Designing a minibinder against a DsrE family protein

The target is a DsrE family protein from Mailhella: MKFDLVIHVNTNDPNVFKLAFSQAANYKKEALLKRHKISPQDIAAKAGFMALEEPETFKLVMVVNGPAVQQLVKENTELLGKAQNAVANGLKIHVGQCAMNSYHVEKDMLWSFVEVVPSATLDLVQLQNSGFAYMKV

The starting binder is: SKLSKKEIKEIDKRQLLTVEIARFMSNFFPLSPEFEDNPADNIDKVLDRFSVKELEKILKRLKKNPKDNKYMIKIIEKTLKKKKQ

A model of the two together, with the target as the first chain:
Amino acid sequence: MKFDLVIHVNTNDPNVFKLAFSQAANYKKEALLKRHKISPQDIAAKAGFMALEEPETFKLVMVVNGPAVQQLVKENTELLGKAQNAVANGLKIHVGQCAMNSYHVEKDMLWSFVEVVPSATLDLVQLQNSGFAYMKV
Amino acid sequence: SKLSKKEIKEIDKRQLLTVEIARFMSNFFPLSPEFEDNPADNIDKVLDRFSVKELEKILKRLKKNPKDNKYMIKIIEKTLKKKKQ
């Protein structure tokens, strides 16, 4: 199933990130329910456990560049929980090194689960060439 | 203010641990409302629900992505040791 999605954020606005993280979590949840044909009421049983043994077949990436990189820092506790939940649900978060340099963000300032890429623009091109759909938030 | 190397390491561990536990809960108990509060605080209770055989199966699955499941693998291995005593 080809539902690979890249979510692009470049605005230094926590509300844009809140929306993007919510969309990522909801997208992943809906795909899991559809793939396994499981009602929400049946999931709590150990039998529903067996239906979820198959690995994920789609990828979800957020690419962050521009001034938005400033929101991905350890000091940002407002967004931390939503980011952790999104990553727990399969989101990968990529941040561009060029934007980090421009806004004086060092790797050890970032949330531990964020991956630095050499070029956000190139990353976006490569993901789309691999069949990712693109969504700007 | 600049964080020390020790503070960075502790924050990194805590953030990754939280993500890994939440991922485990999402993958094995999707849409379960009884784990809505602090899933990291309840992981021991959740793992008590599984047999040794079930935990070994879960562990095998997590080890397919050991980089993403570093801390969760350690938690399950510790639980398996206790249950096999």

All structures and effects on binding described here are computed, not measured.

If we change the binder's arginine 23 to phenylalanine and leucine 31 to glutamate, should we expect improvement? No, expect a decline. Arg23, in the first helix, rests against the target's Ala88, and Leu31, in a loop, against its Lys29, Leu33 and Ile43. A charge may be unwelcome among those greasy side chains, but the variant cannot be placed reliably enough to tell. The starting design remains the template, the best so far, on which the next step builds.

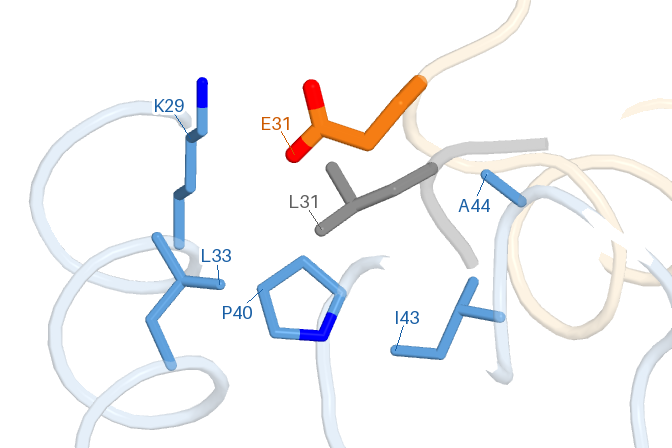
Leucine 31 to glutamate, with the old side chain gray, the new one orange, and target residues including Lys29, Leu33 and Ile43 blue. The close-ups each come from a single predicted structure, whose polar contacts are dashed; the text goes by what most predictions agree on, which may be fewer bonds.

Is the binder worse than the template after changing leucine 3 to glutamate, threonine 18 to asparagine and glutamate 54 to tryptophan? Yes, it is predicted to bind far worse. Of the original residues, only Thr18 has a steady partner, the target's Gln84. Disturbing that contact may matter, though no trustworthy complex emerges to show it.

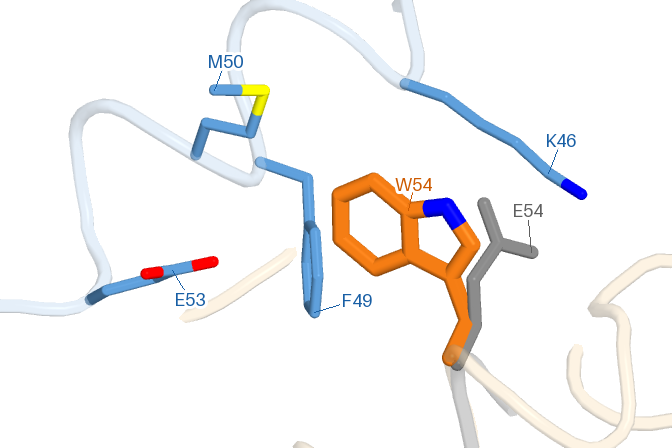
Glutamate 54 to tryptophan near target Lys46, Phe49, Met50 and Glu53, with the variant laid onto the template's pose.

Does changing valine 19 to alanine and arginine 49 to glycine improve recognition of the target? No, predicted recognition worsens greatly, and the binder's placement becomes uncertain. Val19 nestles among the target's Gln84, Val87 and Phe113, a space alanine would probably underfill. Arg49 has no lasting contact, but glycine there could loosen the binder's second helix.

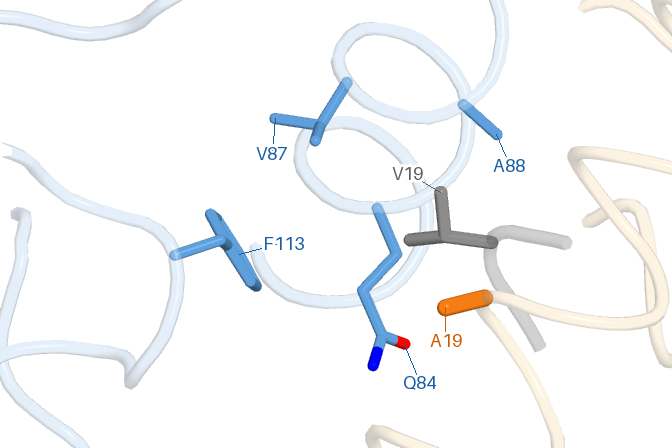
Valine 19 to alanine, with target Gln84, Val87, Ala88 and Phe113.

Does changing aspartate 12 to asparagine and valine 19 to glycine make this a weaker binder? Yes, it is predicted to be much weaker, with no dependable bound arrangement. Asp12 forms a salt bridge with the target's Lys74, which neutral asparagine cannot do. Glycine removes Val19's side chain and suits helices poorly. Either loss could contribute.

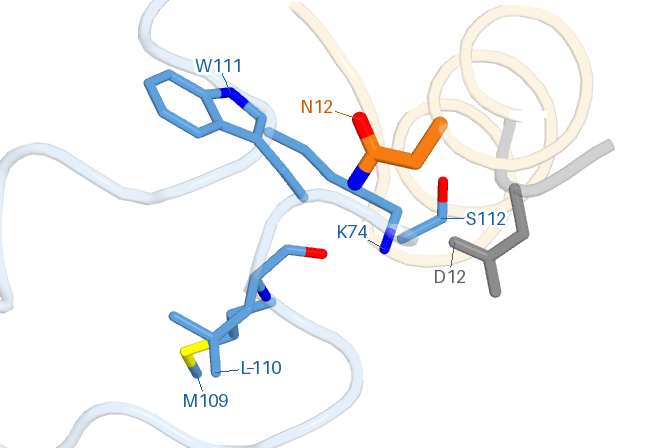
Aspartate 12 to asparagine near target Lys74, Trp111 and Ser112, with the variant laid onto the template's pose.

Does the binder gain or lose affinity on changing glutamine 15 to glutamate and phenylalanine 28 to valine? It gains predicted affinity, and this variant becomes the template. Gln15 lies against the target's Leu80, Trp111 and Phe113 and hydrogen-bonds with its Gln84 and Ser112. Glutamate, nearly the same shape, keeps all but the Leu80 contact and adds a salt bridge to the target's Lys74. Val28 only grazes the target's Ile43, where Phe28 had no steady partner. The new charge pair is the likelier cause, although this step does not separate the replacements.

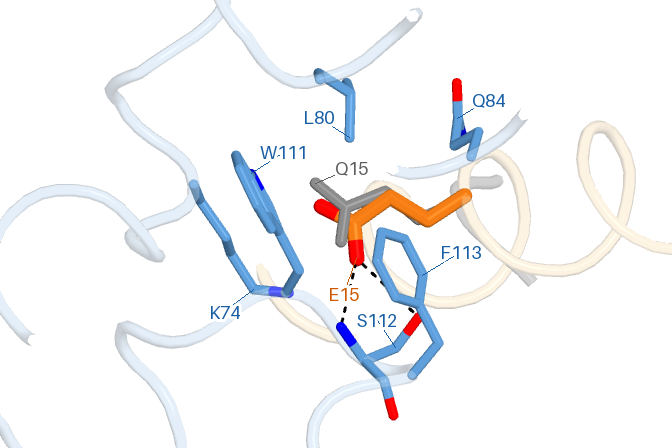
Glutamine 15 to glutamate, with target Lys74, Gln84, Trp111, Ser112 and Phe113.

If we change the binder's lysine 53 to glutamate and its lysine 74 to glutamate, should we expect improvement? No, expect no meaningful change. These positions, in the third and fourth helices, make no steady contact with the target before or after, which probably explains why reversing their charges matters so little. The template stays.

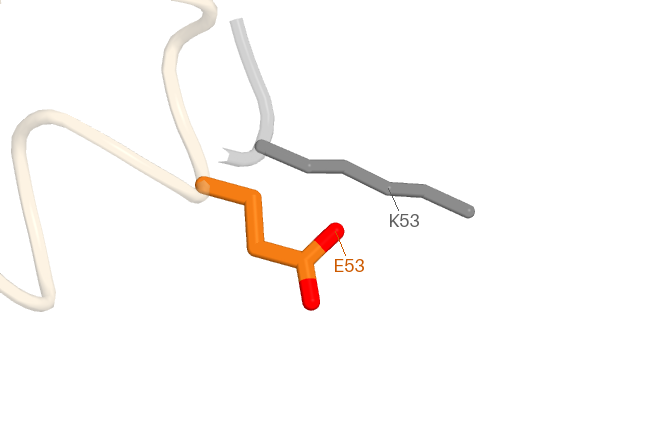
Lysine 53 to glutamate, with no target residue close enough to draw.

Is the binder worse after changing leucine 16 to asparagine, phenylalanine 24 to tyrosine and arginine 61 to lysine? Yes, it is modelled to bind far worse. Position 16 trades packing against the target's Ser112 for a hydrogen bond, and position 24 remains unengaged. Lys61, though still positive, loses Arg61's salt bridge to the target's Glu53. The binder shifts, and a new bridge from its Asp37 to the target's Lys82 apparently fails to compensate.

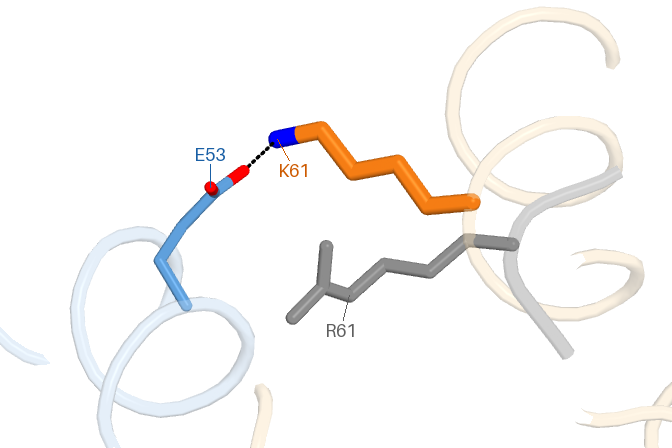
Arginine 61 to lysine beside target Glu53, with the old binder laid onto the new pose.

Does changing aspartate 12 to glutamine, phenylalanine 24 to valine and phenylalanine 50 to isoleucine improve recognition? No, computed recognition worsens sharply, leaving the binder's position in doubt. Glutamine lacks the charge that pairs Asp12 with the target's Lys74, and it is longer. Neither phenylalanine steadily touches the target, so any cost of replacing them may lie within the binder's own fold.

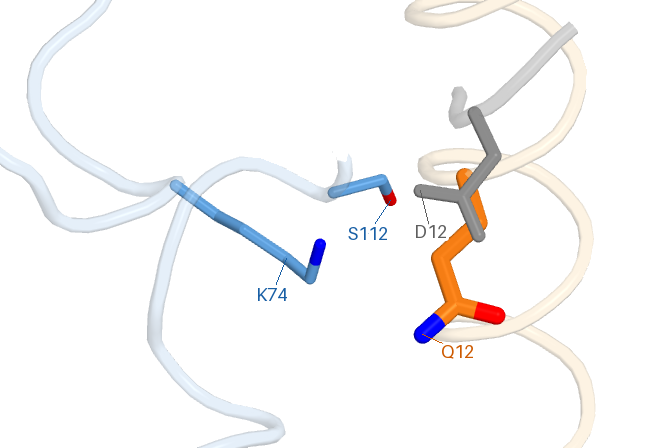
Aspartate 12 to glutamine, with target Lys74 and Ser112.

Does changing isoleucine 8 to histidine, alanine 22 to methionine and arginine 49 to tryptophan weaken the binder? No, predicted binding is essentially unchanged. His8 keeps Ile8's contact with the target's Asp108 and adds a hydrogen bond to its backbone. Met22 reaches the target's Gln84 and Asn85, and Trp49 its Ala45, where the old residues made only glancing contacts. The binder's Glu34 gains a salt bridge to target Lys82, but Glu15 loses its bridge to target Lys74, and Ser26 its hydrogen bond to target Asn89. Gains and losses seem to cancel, and the template stands.

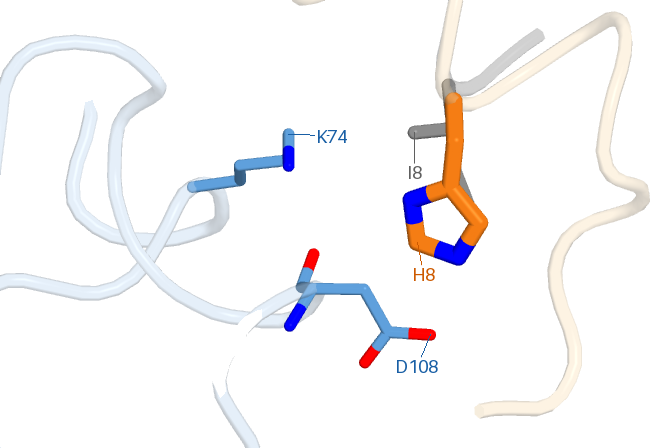
Isoleucine 8 to histidine, with target Lys74 and Asp108.

Is changing glutamate 15 to leucine and arginine 61 to tyrosine harmful or helpful? Very harmful, by prediction. Leu15 still fits against the target's Leu80, Trp111 and Phe113, but glutamate's salt bridge and hydrogen bonds are gone. Tyr61 likewise touches the target's Glu53 without arginine's charge pairing. Packing alone appears a poor substitute for these polar links.

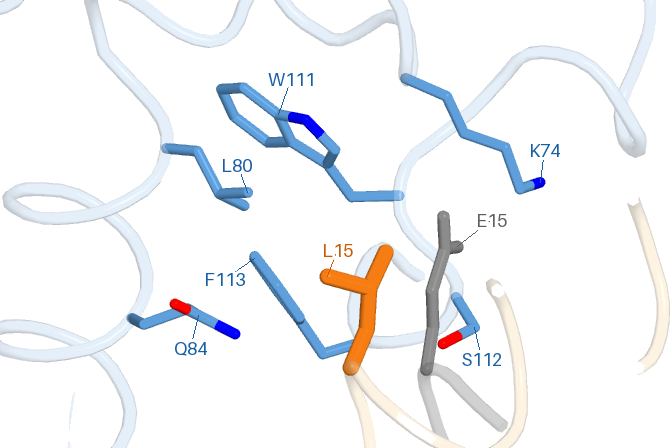
Glutamate 15 to leucine, with target Lys74, Leu80, Trp111, Ser112 and Phe113.

If we change valine 19 to leucine, proline 30 to asparagine and serine 51 to glutamine, should we expect improvement? No, expect a decline. Leu19 adds the target's Val87 and Ala88 to valine's contacts, and position 51 stays unengaged. The binder shifts, however: position 30 leaves the target's Leu32 and Ile43 for Ala47, and Leu31 loses its packing, while Pro33 gains a backbone hydrogen bond to target Asn85. More contact at one position need not improve the whole.

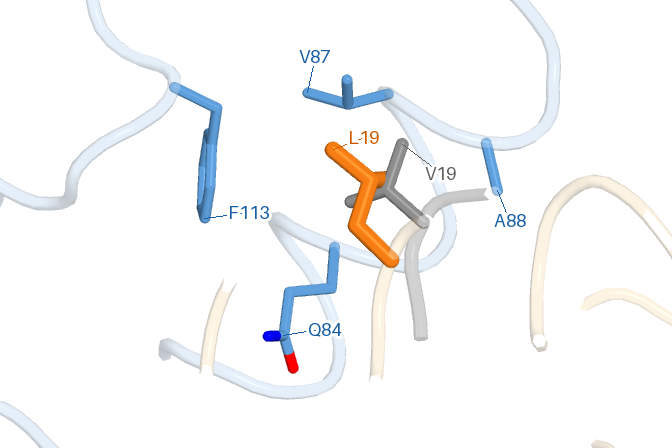
Valine 19 to leucine, with target Gln84, Val87, Ala88 and Phe113.

Is the binder worse after changing glutamate 15 to glutamine, leucine 16 to lysine and lysine 81 to glutamate? Yes, it is expected to bind worse. Gln15 keeps the hydrogen bonds to the target's Ser112 but loses the links to its Lys74 and Gln84. Lys16 merely brushes Ser112, against which leucine rested, and binder position 81 stays out of contact. This fits a preference for negative charge at 15 without proving it.

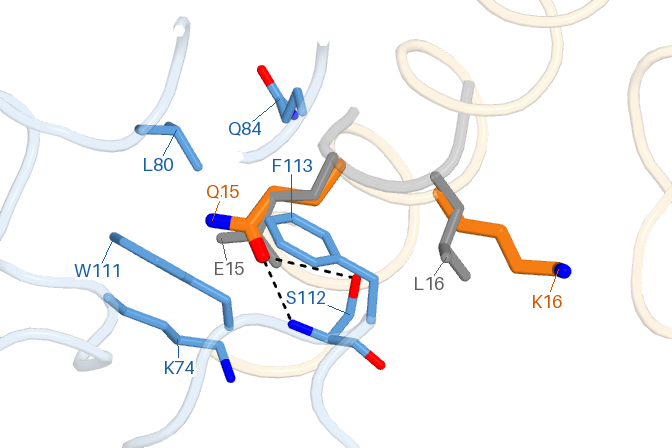
Glutamate 15 to glutamine and leucine 16 to lysine, with target Lys74, Gln84, Ser112 and Phe113.

Does changing aspartate 12 to tryptophan and valine 28 to phenylalanine improve recognition? No, predicted recognition is far worse, and no reliable complex results. Phe28 restores the starting residue where valine only skims the target's Ile43. Suspicion falls more on Trp12, which puts a bulky, uncharged ring where a small acid meets the target's Lys74 and Ser112.

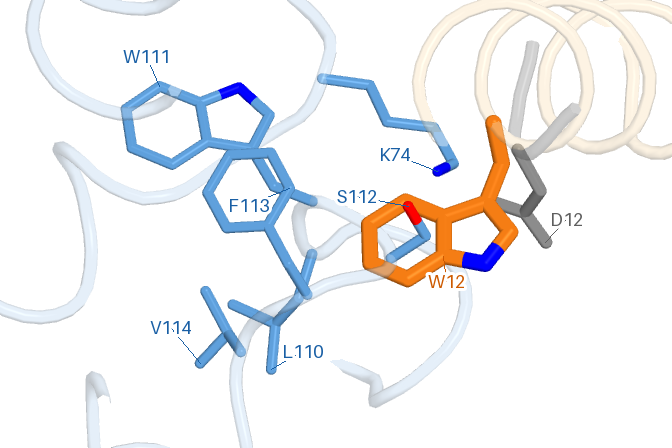
Aspartate 12 to tryptophan near target Lys74, Trp111 and Ser112, with the variant laid onto the template's pose.

Does changing aspartate 12 to asparagine, valine 28 to histidine and phenylalanine 50 to methionine weaken the binder? No, modelled binding is about the same, so the template is kept. Asn12 holds the target's Lys74 by a hydrogen bond in place of the salt bridge. The binder shifts, bringing its His28, Phe29 and Met50 against the target's Phe49, and His28 also hydrogen-bonds to the backbone of the target's own Met50. Either asparagine is an adequate stand-in or these contacts offset its cost, which hints that Gly19 was the larger problem when Asn12 appeared earlier.

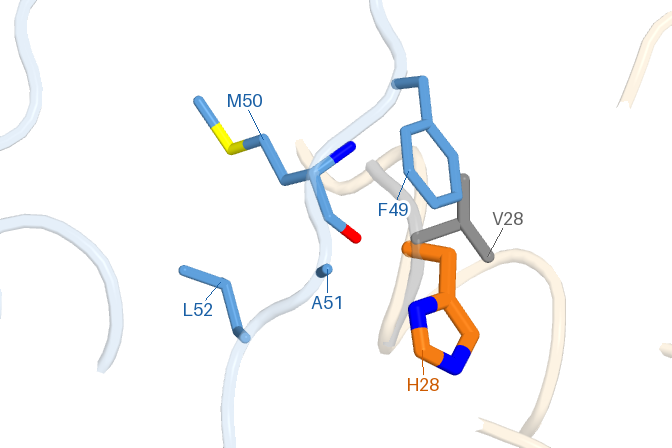
Valine 28 to histidine, with target Phe49, Met50, Ala51 and Leu52.

Does the binder gain or lose affinity on changing leucine 31 to tyrosine and glutamate 34 to tryptophan? Neither; predicted affinity is roughly conserved. Tyr31 keeps leucine's contact with the target's Leu33 but loses Ile43. Trp34 exchanges a hydrogen bond to the target's Asn85 for packing across Asn85, Ala88 and Asn89. These loop replacements look like an even trade and are not carried forward.

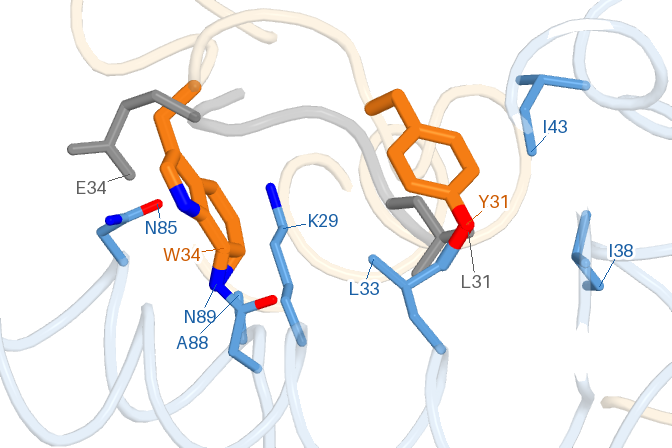
Leucine 31 to tyrosine and glutamate 34 to tryptophan, with target Leu33, Ile43, Asn85, Ala88 and Asn89.

Is changing leucine 16 to aspartate, proline 30 to isoleucine and glutamate 34 to lysine harmful or helpful? Neither, the prediction suggests, and the template remains. Asp16 hydrogen-bonds to the target's Ser112 instead of leaning on it. As the binder shifts, Ile30 keeps only a faint touch on target Ile43, Leu31 leaves target Leu33, and Lys34 lacks glutamate's bond to target Asn85. These loop contacts seem dispensable, and a polar residue at 16 can apparently be tolerated.

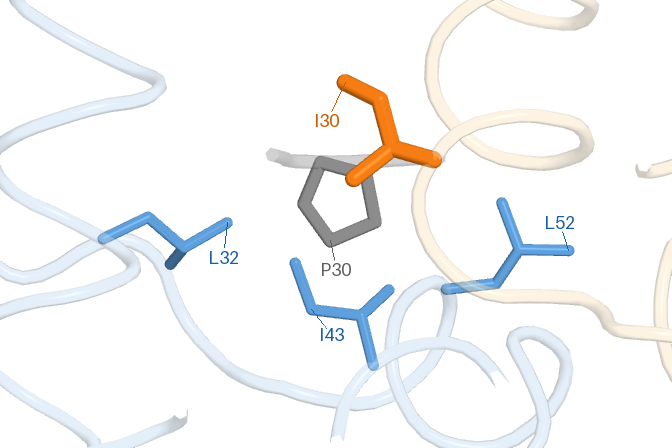
Proline 30 to isoleucine, with target Leu32, Ile43 and Leu52.

If we change glutamate 15 to alanine, phenylalanine 24 to methionine and phenylalanine 35 to leucine, should we expect improvement? No, expect a steep decline. Phe24 has no steady partner, and Phe35 scarcely meets the target's Asn85. Alanine cannot reproduce Glu15's side-chain bonds to the target's Lys74 and Ser112, making it the leading suspect, though the variant's placement is too uncertain to inspect.

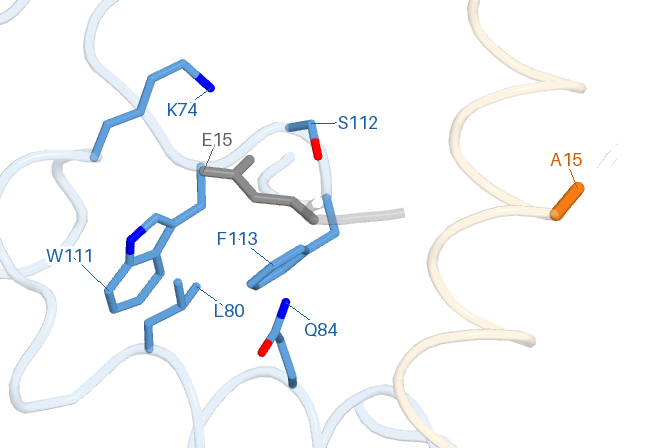
Glutamate 15 to alanine near target Lys74, Trp111, Ser112 and Phe113, with the variant laid onto the template's pose.

Is the binder worse after changing alanine 22 to lysine, serine 26 to isoleucine and proline 30 to glycine? No, it is predicted to bind better, and all three replacements are kept. Ala22 hardly reached the target's Ala88, whereas Lys22 lies along its Gln84 and Asn85 and hydrogen-bonds to the latter. Ile26 gives up serine's hydrogen bond to target Asn89 to cover both Ala88 and Asn89. The binder shifts: Gly30 and Leu31 let go of the patch around target Ile43, while Val19 gains target Ala88 and Pro33 engages target Asn85 and Asn89. Larger side chains and a more flexible loop plausibly cooperate to seat the binder on this target helix.

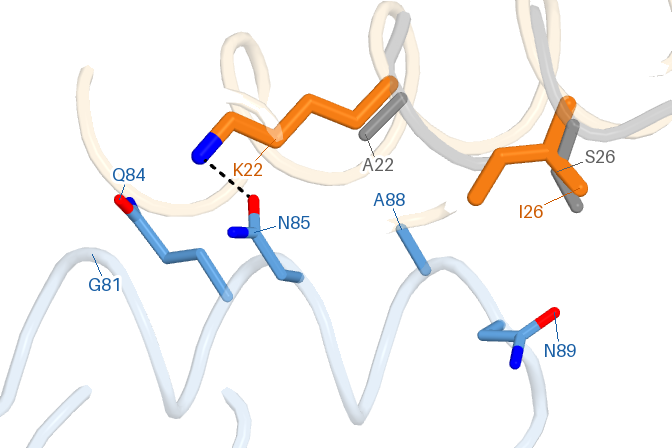
Alanine 22 to lysine and serine 26 to isoleucine, with target Gln84, Asn85, Ala88 and Asn89.

This variant is the best overall, predicted to bind far better than the start and with a confidently modelled interface. It carries Glu15, Lys22, Ile26, Val28 and Gly30: SKLSKKEIKEIDKRELLTVEIKRFMINVFGLSPEFEDNPADNIDKVLDRFSVKELEKILKRLKKNPKDNKYMIKIIEKTLKKKKQ

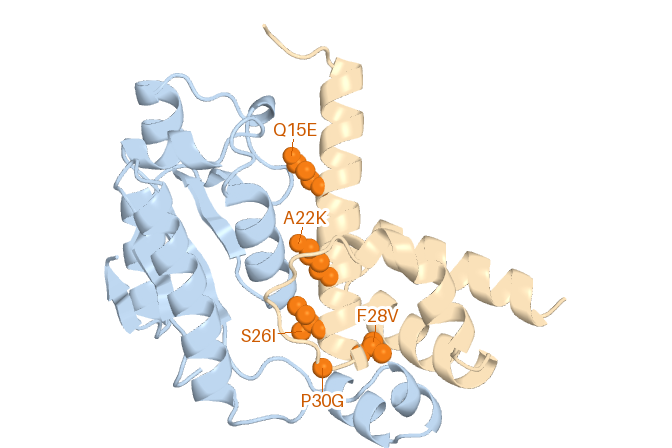
The final complex, with the target pale blue, the binder pale orange, and side chains that differ from the start as orange spheres.

What, then, does this target want? The predictions favor an interface carried by the binder's first helix, with acidic residues facing the target's Lys74 and Ser112. At binder position 15 they favor glutamate, which combines charge pairing, hydrogen bonds and packing against target Trp111. At 12 they favor a short polar residue, aspartate or possibly asparagine. Further along, they favor valine at 19 against target Gln84 and Phe113, and, as a group, a long hydrogen-bond donor at 22, a branched hydrophobic residue at 26 and glycine at 30. Arginine at 61, facing target Glu53, also seems worth keeping.

The predictions disfavor designs with leucine or alanine at 15, longer or bulkier residues at 12, or smaller ones at 19, though each of these was tried alongside other replacements. They are more forgiving of lost loop contacts around the target's Ile43, provided the first helix keeps its hold.